A minibinder on the tryptophan-rich face of Tn5 transposase

The most distinctive feature of this site is a tryptophan at the edge of a target helix, with two more tryptophans further along the same face. The target is the transposase of transposon Tn5, the enzyme that cuts and pastes that mobile element, and the binder is a helical minibinder. The structures are computed, and so is every verdict on whether a mutation strengthens, weakens or preserves binding; nothing here is measured.

Target sequence: MGEEKQNESCEQVLSPIEWKLLWVKQEGKELPKKAPNLKWAYLSLAKMGHWHDSKRTGRAGWIVIWEGWFKLQDIVEGYRLAKSLDQEI

Starting binder sequence: SESERARRARRLAYEAFIRALDRLRRENPGIAAELSDEEYRRLRELAVRLEKTGFDEDGAEDPVLQFLALLNKSDEFKRAFRRLFKEEFRRAAQ

Computed backbone of the complex, before any changes:
């Protein structure tokens, strides 16, 4: 990936709800005004997949990103389910 | 370097990727049409490249992000792929 792609919006790879939930989980603070860049998304997904443990477990680097992405999808589904319950009587 | 367990996990993930893509076209043709034939070929090419990328190898980030970008084109495709991948990965791992 070129240096210019690292500055591009993370919305190329994550939907708005996905990057916002990832931000809240990883950063624990107010949402930024603009979507973070691709570099942030890659590193944040790596943290979600426990990147720092990958050498200990022998996992390939990209598998850590993929695991992080699947965990993020689970969080999104949990959010959608909770939101759906709040809308029902 | 990379353990035997890690190499097996990469191979299983690759098989699950391919089988999930094939099942998506066969079982969910309307959803599958959200991506073009070329985009499907690209997903398959990226899966091959990722399967061949070992632990700590440079250049793996670009194929992963390209794969995710293609999945991000359609929420319905993404959700169907996620479901089918999980099923195929479980099946391959038994």

The target's first tryptophan is Trp62, and Ile65, Trp66, Trp69 and Phe70 continue the greasy surface. Around it lie acidic Glu18, Asp74 and Glu77, basic Arg80, and a second helix carrying Val13. In the starting model, the binder's Phe17, Leu50, Val64, Leu68 and Leu71 cover the tryptophans, while Asn72 hydrogen-bonds to the target backbone at Glu11 and Ser15. Lys78 pairs with target Glu18, Arg82 and Lys86 with Asp74, and Asp75 with Arg80. The starting design is the first running best.

The first round combines Ala6→Gly + Phe17→His + Thr53→Ile + Asp75→Ser. Predicted binding is essentially unchanged, and the running best stays. His17 still lies against target Trp62 and Trp66, as Phe17 did. Gly6 loses Ala6's contact with Gly58, and Ser75 gives up the salt bridge to Arg80. That charge pair may therefore add little in this setting.

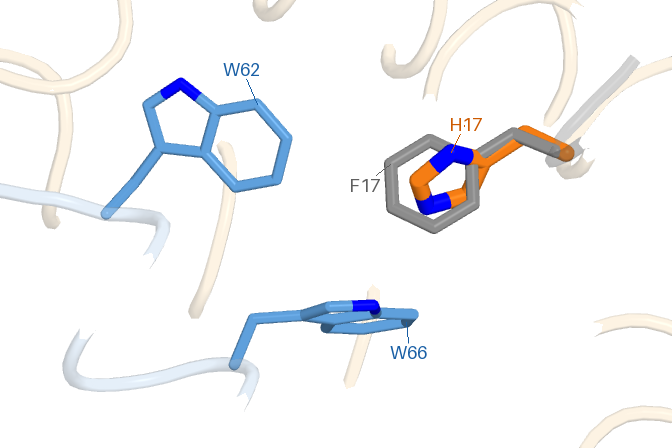
Phe17→His on the binder beside target Trp62 and Trp66, with the old side chain gray, the new one orange and the target's residues blue. Each close-up shows one of several predicted models, with close polar atoms joined by dashes; the discussion ignores those that don't recur across predictions.

The next round tests Phe55→Tyr + Lys78→Gln + Lys86→His. It comes out far behind in the prediction and is not kept. The model no longer places the binder reliably, so new contacts cannot be read. Before the change, Lys78 pairs with target Glu18 and Lys86 with Asp74; weakening positive charge beside these acids may contribute, though the mutations are not separated.

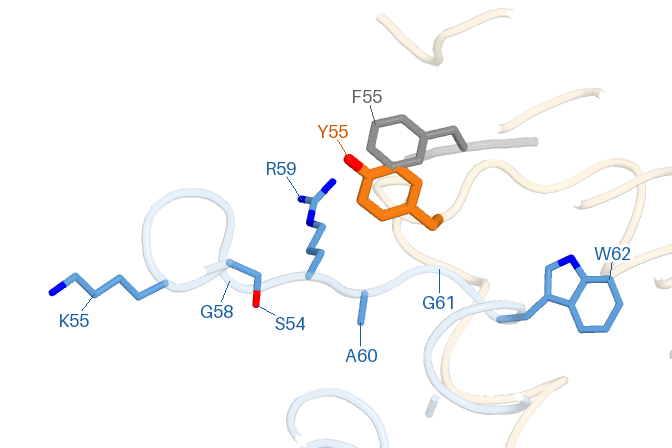
Phe55→Tyr on the binder, near target Ala60, Gly61 and Trp62.

Ala6→Glu + Thr53→Asn + Glu61→Asp + Phe67→Tyr follows, again on the starting design. The result is a predicted loss, and the running best stands. Tyr67 keeps Phe67's place against target Trp66, but Asp61, one carbon shorter than Glu61, no longer reaches Tyr42. Elsewhere, Phe17 leaves Trp62, Leu65 leaves Val13 and Leu71 leaves Trp69. Which mutation loosens them is unclear.

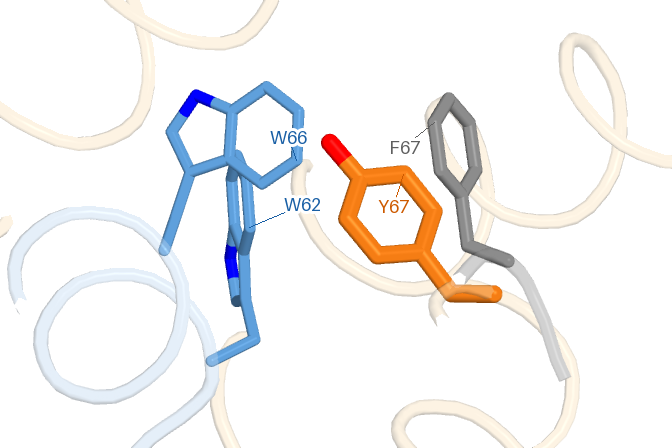
Phe67→Tyr on the binder, with target Trp62 and Trp66.

Another round joins Ala6→Val + Gly54→Leu + Lys78→Glu. Predicted binding is far weaker, and none of the three is carried forward. The pose is too uncertain to interpret. In the running best, Lys78 pairs with target Glu18 and lies along Trp69; a glutamate there would set acid against acid, a plausible but unisolated cause.

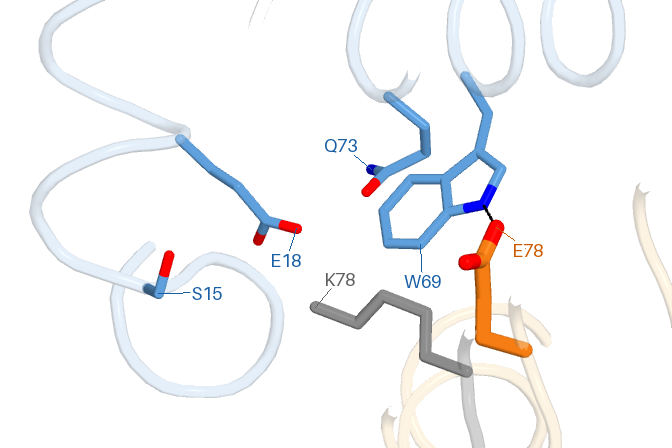
Lys78→Glu on the binder, with target Ser15, Glu18, Trp69 and Gln73.

With Phe17→Tyr + Leu50→Gln + Ala69→Ser + Asp75→Asn, the prediction falls far behind, and the running best is retained. Tyr17 keeps target Trp66 but loses Trp62. Gln50 loses both Leu50's side-chain contact with Trp62 and its backbone hydrogen bond there. Tyr14 and Phe55 move onto Trp62 without making up the difference. Polar Gln50 may suit this greasy spot poorly, but it is not tested alone.

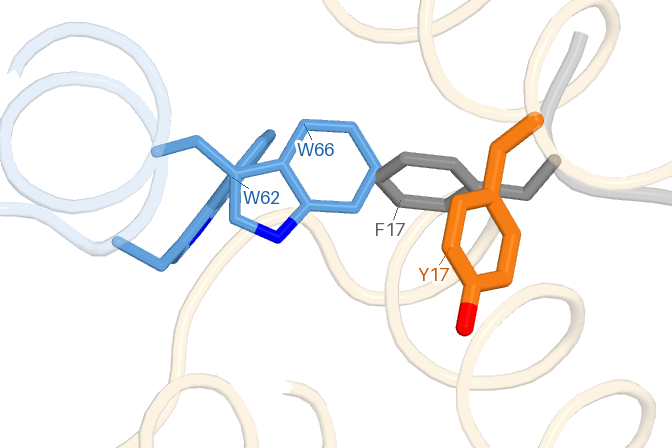
Phe17→Tyr on the binder, with target Trp62 and Trp66.

Phe17→Met + Asn72→Ser + Asp75→Asn + Phe81→Leu is the next set. It is a large predicted loss, so the design before it remains the reference. Met17 still meets target Trp62 and Trp66, and Leu81 still meets Trp66. Ser72, however, loses Asn72's hydrogen bonds to the backbone of Glu11 and Ser15, and the whole pose shifts. Serine's shorter side chain may fail to span that gap.

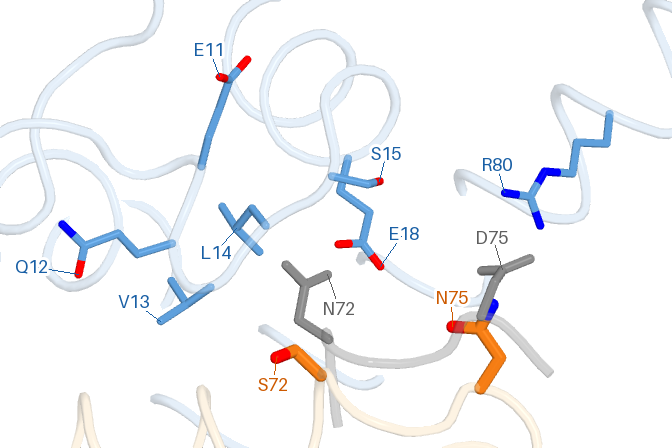
Asn72→Ser and Asp75→Asn on the binder, with target Glu11, Val13, Ser15, Glu18 and Arg80.

Then come Phe17→Val + Asp62→Asn + Leu71→Gly + Asp75→Ala. The combination ranks far behind in predicted binding and is set aside. No dependable pose remains. Leu71 had covered target Trp66 and Trp69, and glycine has no side chain to do so; that may matter, but Phe17 is also cut down in the same round.

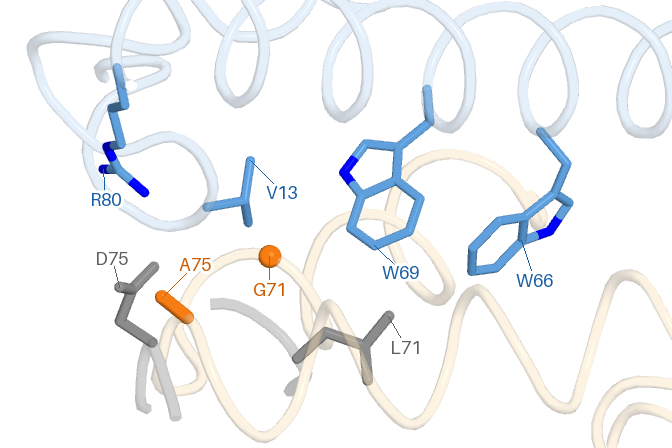
Leu71→Gly and Asp75→Ala on the binder, with target Val13, Trp66, Trp69 and Arg80.

Glu2→Ser + Ala6→Gln + Ala13→Gly + Arg79→Tyr are tried together. Despite some new contacts, predicted binding is much weaker, and the running best is unchanged. Tyr79 replaces a like-charge approach to target Arg80 with a hydrogen bond, and Arg82 pairs with Glu77. Yet Phe17 leaves both Trp62 and Trp66. Lost cover over the tryptophans may outweigh the polar gains.

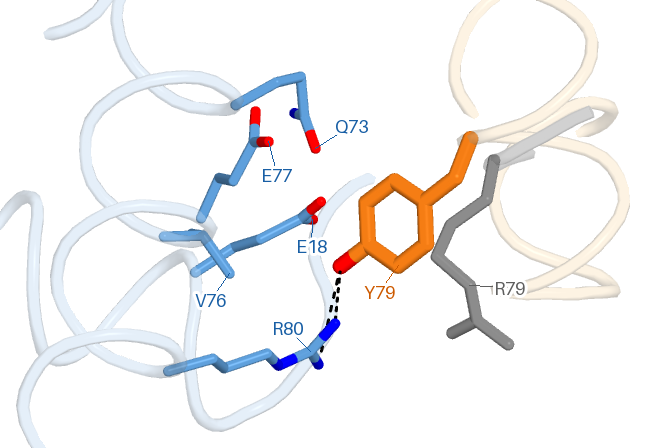
Arg79→Tyr on the binder, with target Glu18, Gln73, Val76, Glu77 and Arg80.

The mutations Arg44→Lys + Phe55→Gly + Arg82→His leave predicted binding about level, and the running best stays. His82 exchanges Arg82's salt bridge with target Asp74 for a hydrogen bond, while still touching Phe70 and Gln73. Gly55 only grazes Gly61 and Trp62, much as Phe55 grazed Ala60 and Gly61. Neither position 44 residue meets the target. The polar exchange at 82 may roughly balance.

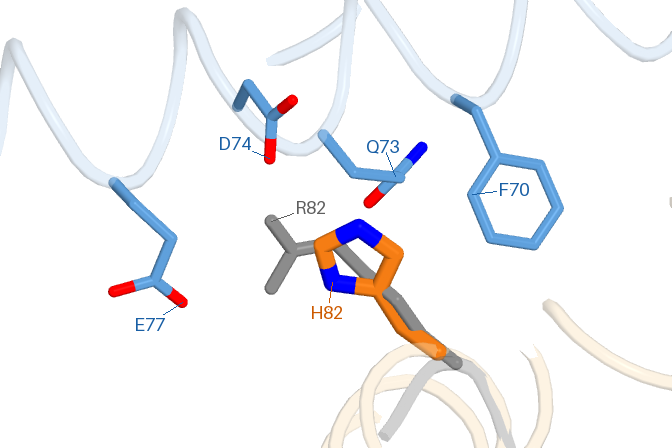
Arg82→His on the binder, with target Phe70, Gln73, Asp74 and Glu77.

Gly54→Pro + Phe55→Asp + Glu61→Val comes next. It comes out ahead in the prediction, and all three mutations carry forward as the new running best. Asp55 touches target Gly61 and its side chain hydrogen-bonds to the backbone of Trp62, where Phe55 had only slight contact. Val61 keeps Glu61's contact with Tyr42, and the binder's Ala60 now meets Trp62. The new hydrogen bond may help, but the gain belongs to the set.

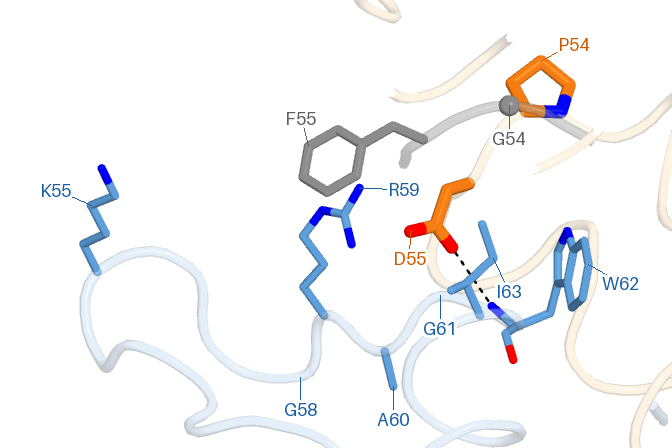
Phe55→Asp and Gly54→Pro on the binder, with target Gly61, Trp62 and Ile63.

On this new design, the round is Asp55→Gly + Glu57→Ser + Val64→Glu + Asp75→Glu. Predicted binding drops far below the running best, which is kept. Glu64 gains a salt bridge with target Arg59 and still touches Trp62 and Ile65, but Gly55 loses the hydrogen bond to Trp62's backbone. Leu50's backbone bond to Trp62 goes too, and Glu75 sits near like-charged Glu18. Charge placed in a greasy patch may cost more than the salt bridge returns.

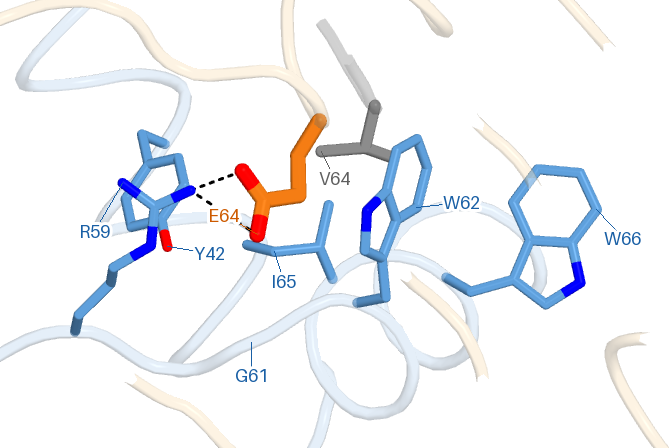
Val64→Glu on the binder, with target Tyr42, Arg59, Trp62, Ile65 and Trp66.

Pro54→Gly + Leu71→Phe + Arg79→Val gives a large predicted loss, and the three are dropped. Phe71 still covers target Trp66 and Trp69, and Val79 removes the like charge near Arg80. Even so, Asp55 loses its hydrogen bond to Trp62's backbone, Phe17 leaves Trp62 and Leu65 leaves Tyr42. The contacts do not show which mutation sets off these changes.

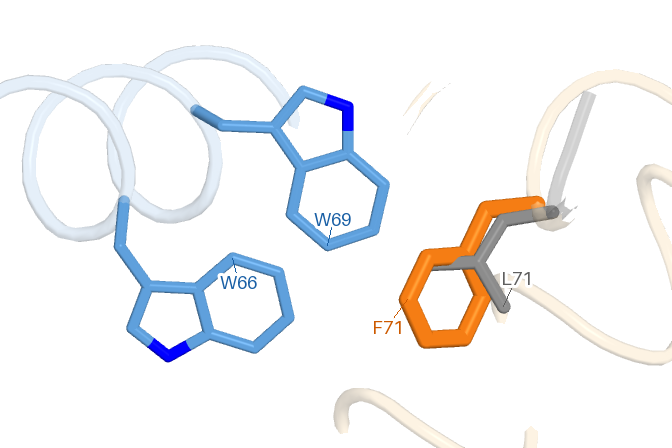
Leu71→Phe on the binder, with target Trp66 and Trp69.

The next combination is Ala13→Ile + Thr53→Leu + Phe67→Val + Arg82→Tyr. A predicted gain follows, and all four join the running best. Ile13 reaches target Trp62, Ile63 and Trp66, where Ala13 only grazed Trp62. Leu53 makes a backbone hydrogen bond to Trp62, and Val67 still meets Trp66. Tyr82 trades Arg82's salt bridge with Asp74 for a hydrogen bond and keeps Phe70 and Gln73. Ile13's larger greasy surface probably suits the tryptophans, although credit remains shared.

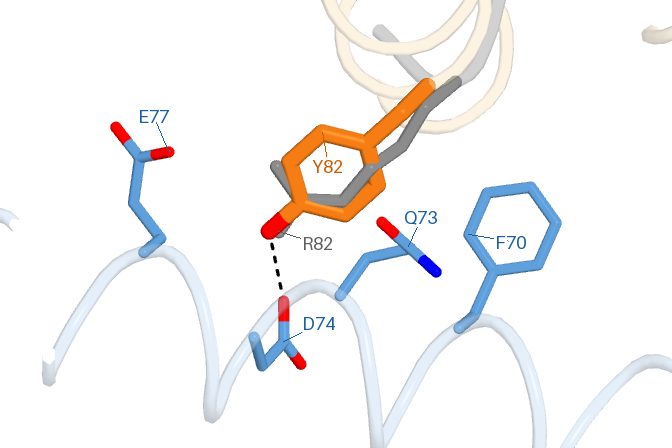
Arg82→Tyr on the binder, with target Phe70, Gln73, Asp74 and Glu77.

Now Asp55→Thr + Val61→Asp + Leu68→Phe + Arg83→Tyr are introduced. The prediction is a near tie, so the running best holds. Thr55 loses the hydrogen bonds to the backbone of target Trp62 and Ile63, and Asp61 gives up Tyr42 and Ile65. In return, Phe68 adds Leu45 and Ile65 to its contacts, and Tyr83 hydrogen-bonds to Glu77. These gains and losses may offset one another.

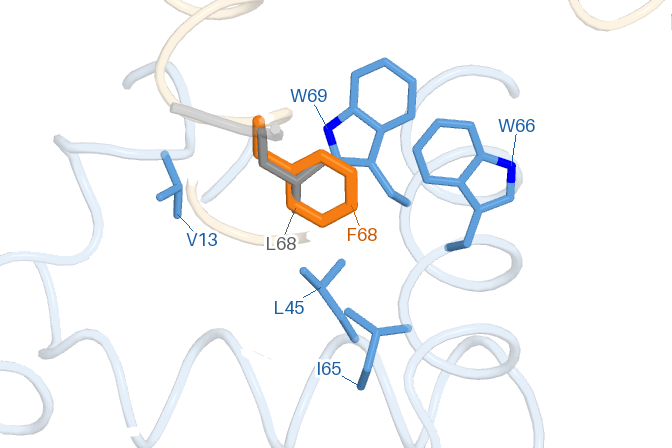
Leu68→Phe on the binder, with target Val13, Leu45, Ile65, Trp66 and Trp69.

For Phe17→Leu + Leu53→Met + Leu65→Ala + Arg83→Ala, predicted binding is weaker, and the running best remains. Leu17 still touches target Trp66. Met53 loses Leu53's backbone hydrogen bond to Trp62, while Ala65 only skims Val13 and Tyr42 and no longer meets Met1. Alanine may simply be too small there. New contacts from Tyr14 to Trp66 do not rescue the combination.

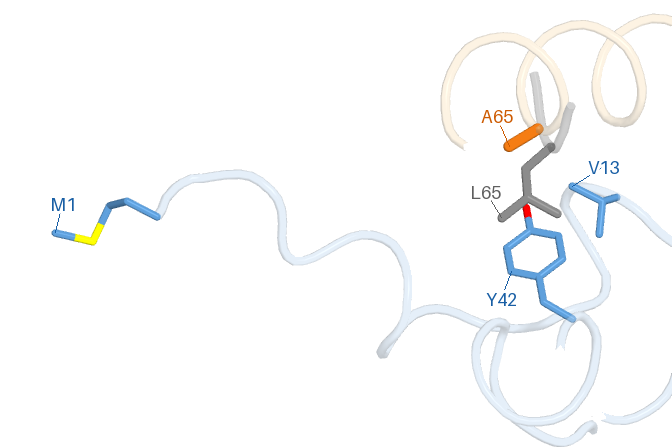
Leu65→Ala on the binder, with target Met1, Val13 and Tyr42.

Asp55→Thr + Val64→Glu + Lys78→Leu is another three-part round. It falls far behind in the prediction and is rejected. No pose can be trusted. In the running best, Val64 rests on target Trp62 and Ile65, and Lys78 pairs with Glu18. Charge among greasy residues and a lost partner for Glu18 are both possible causes, and the round cannot choose between them.

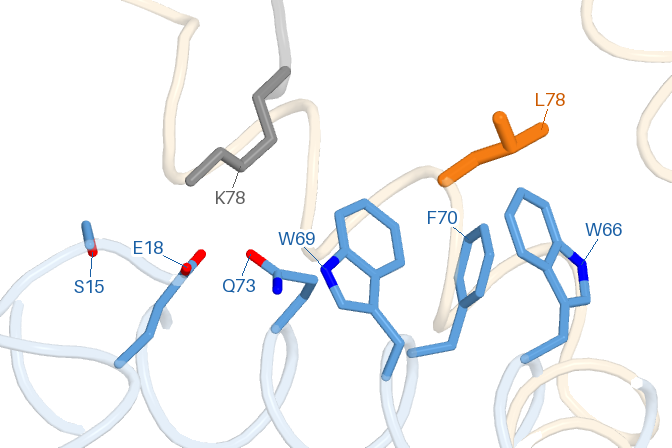
Lys78→Leu on the binder, laid onto the earlier design's pose, with target Glu18, Trp69, Phe70 and Gln73.

Ala6→Leu + Arg10→Ile + Asn72→Phe brings more greasy bulk. The outcome is a large predicted loss, and nothing is carried forward. Phe72 touches target Gln12, Val13, Leu14 and Ser15, but loses Asn72's hydrogen bonds to the backbone of Glu11 and Ser15. The pose shifts, and Ile13 leaves both Trp62 and Trp66. A large nonpolar ring may be a poor substitute for asparagine here.

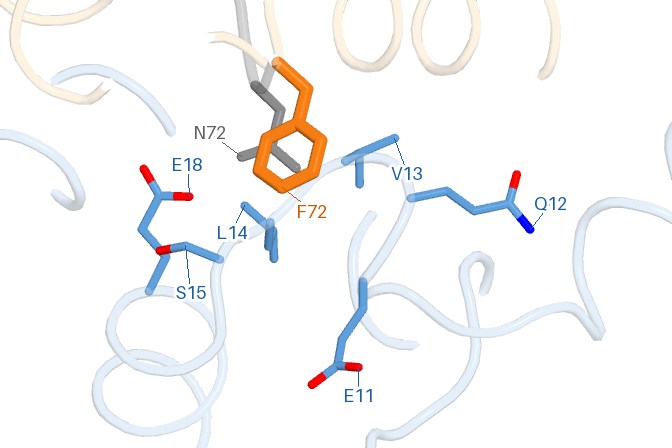
Asn72→Phe on the binder, with target Glu11, Val13, Leu14, Ser15 and Glu18.

The set Leu65→Met + Leu68→Asn + Arg79→Lys + Tyr82→Ser is tested next. Predicted binding is much weaker, and the running best survives intact. The pose is again unreliable. Leu68 had covered target Val13, Trp66 and Trp69, and Tyr82 had met Phe70 and Asp74; smaller or more polar replacements may give up that cover, but the shares are unknown.

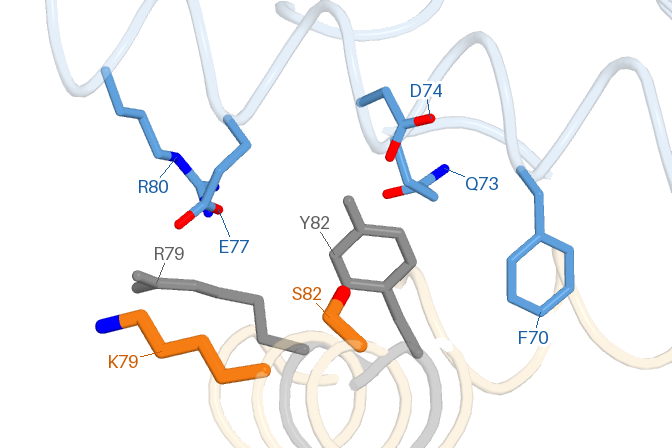
Tyr82→Ser and Arg79→Lys on the binder, laid onto the earlier design's pose, with target Phe70, Gln73, Asp74, Glu77 and Arg80.

Arg5→Ala + Leu53→Val + Val64→Ile completes the series. The prediction shows no real change, and the running best is kept. Ile64 holds target Trp62 and Ile65 and adds Trp66, while Val53 loses Leu53's backbone hydrogen bond to Trp62. Position 5 has no contact before or after. The extra greasy contact may offset the lost bond.

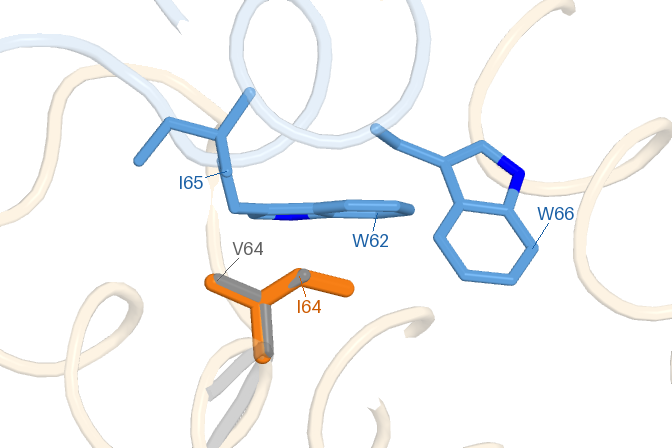
Val64→Ile on the binder, with target Trp62, Ile65 and Trp66.

The overall best is therefore the design carrying Ala13→Ile, Thr53→Leu, Gly54→Pro, Phe55→Asp, Glu61→Val, Phe67→Val and Arg82→Tyr. Its predicted binding is far stronger than the starting design's, and its modelled interface is confident.

Final binder sequence: SESERARRARRLIYEAFIRALDRLRRENPGIAAELSDEEYRRLRELAVRLEKLPDDEDGAVDPVLQVLALLNKSDEFKRAFYRLFKEEFRRAAQ

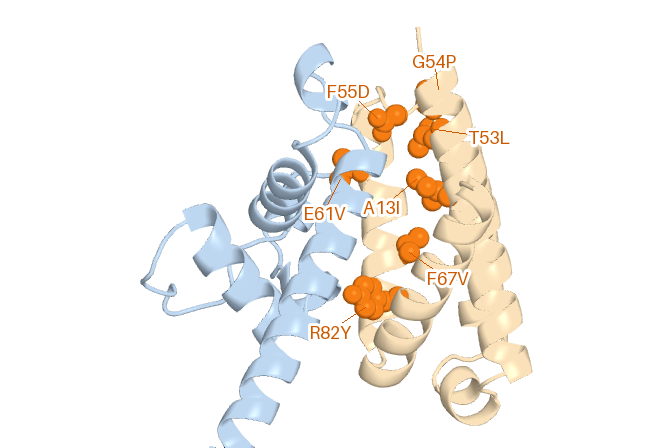
The whole final complex, with the target pale blue, the binder pale orange and the side chains that differ from the start shown as orange spheres.

What the predictions favor is, first, a greasy cover for target Trp62, Trp66 and Trp69. Binder positions 13, 64, 67, 68 and 71 carry much of it. Isoleucine at 13 and valine at 67 belong to a gaining set; valine or isoleucine serves at 64, and leucine or phenylalanine at 68. Leucine is the safest choice at 71, and also at 50 and 65. Glutamate at 64 and asparagine at 68 appear only in sets that fall far behind.

Polar groups seem to help at particular points. Asn72 reaches the target backbone at Glu11 and Ser15, and both replacements, serine and phenylalanine, accompany large predicted losses. Asp55 belongs to a gaining set, yet threonine there once ties, so its hydrogen bonds look useful rather than essential. Lysine is favored at 78, facing Glu18, since glutamine, glutamate and leucine all appear in far weaker sets. At 82, arginine, histidine and tyrosine all engage Asp74 and Phe70, whereas serine appears in a large loss.

Some positions stay uncertain. Asp75's salt bridge with Arg80 can be lost without a predicted cost, at least in one set. Histidine at 17 ties, while tyrosine, methionine, valine and leucine sit in losing sets. The predictions advise against stripping greasy cover from the tryptophans, burying charge beside them, or trading Asn72 for a new contact. Because mutations came in groups, these remain preferences to test singly.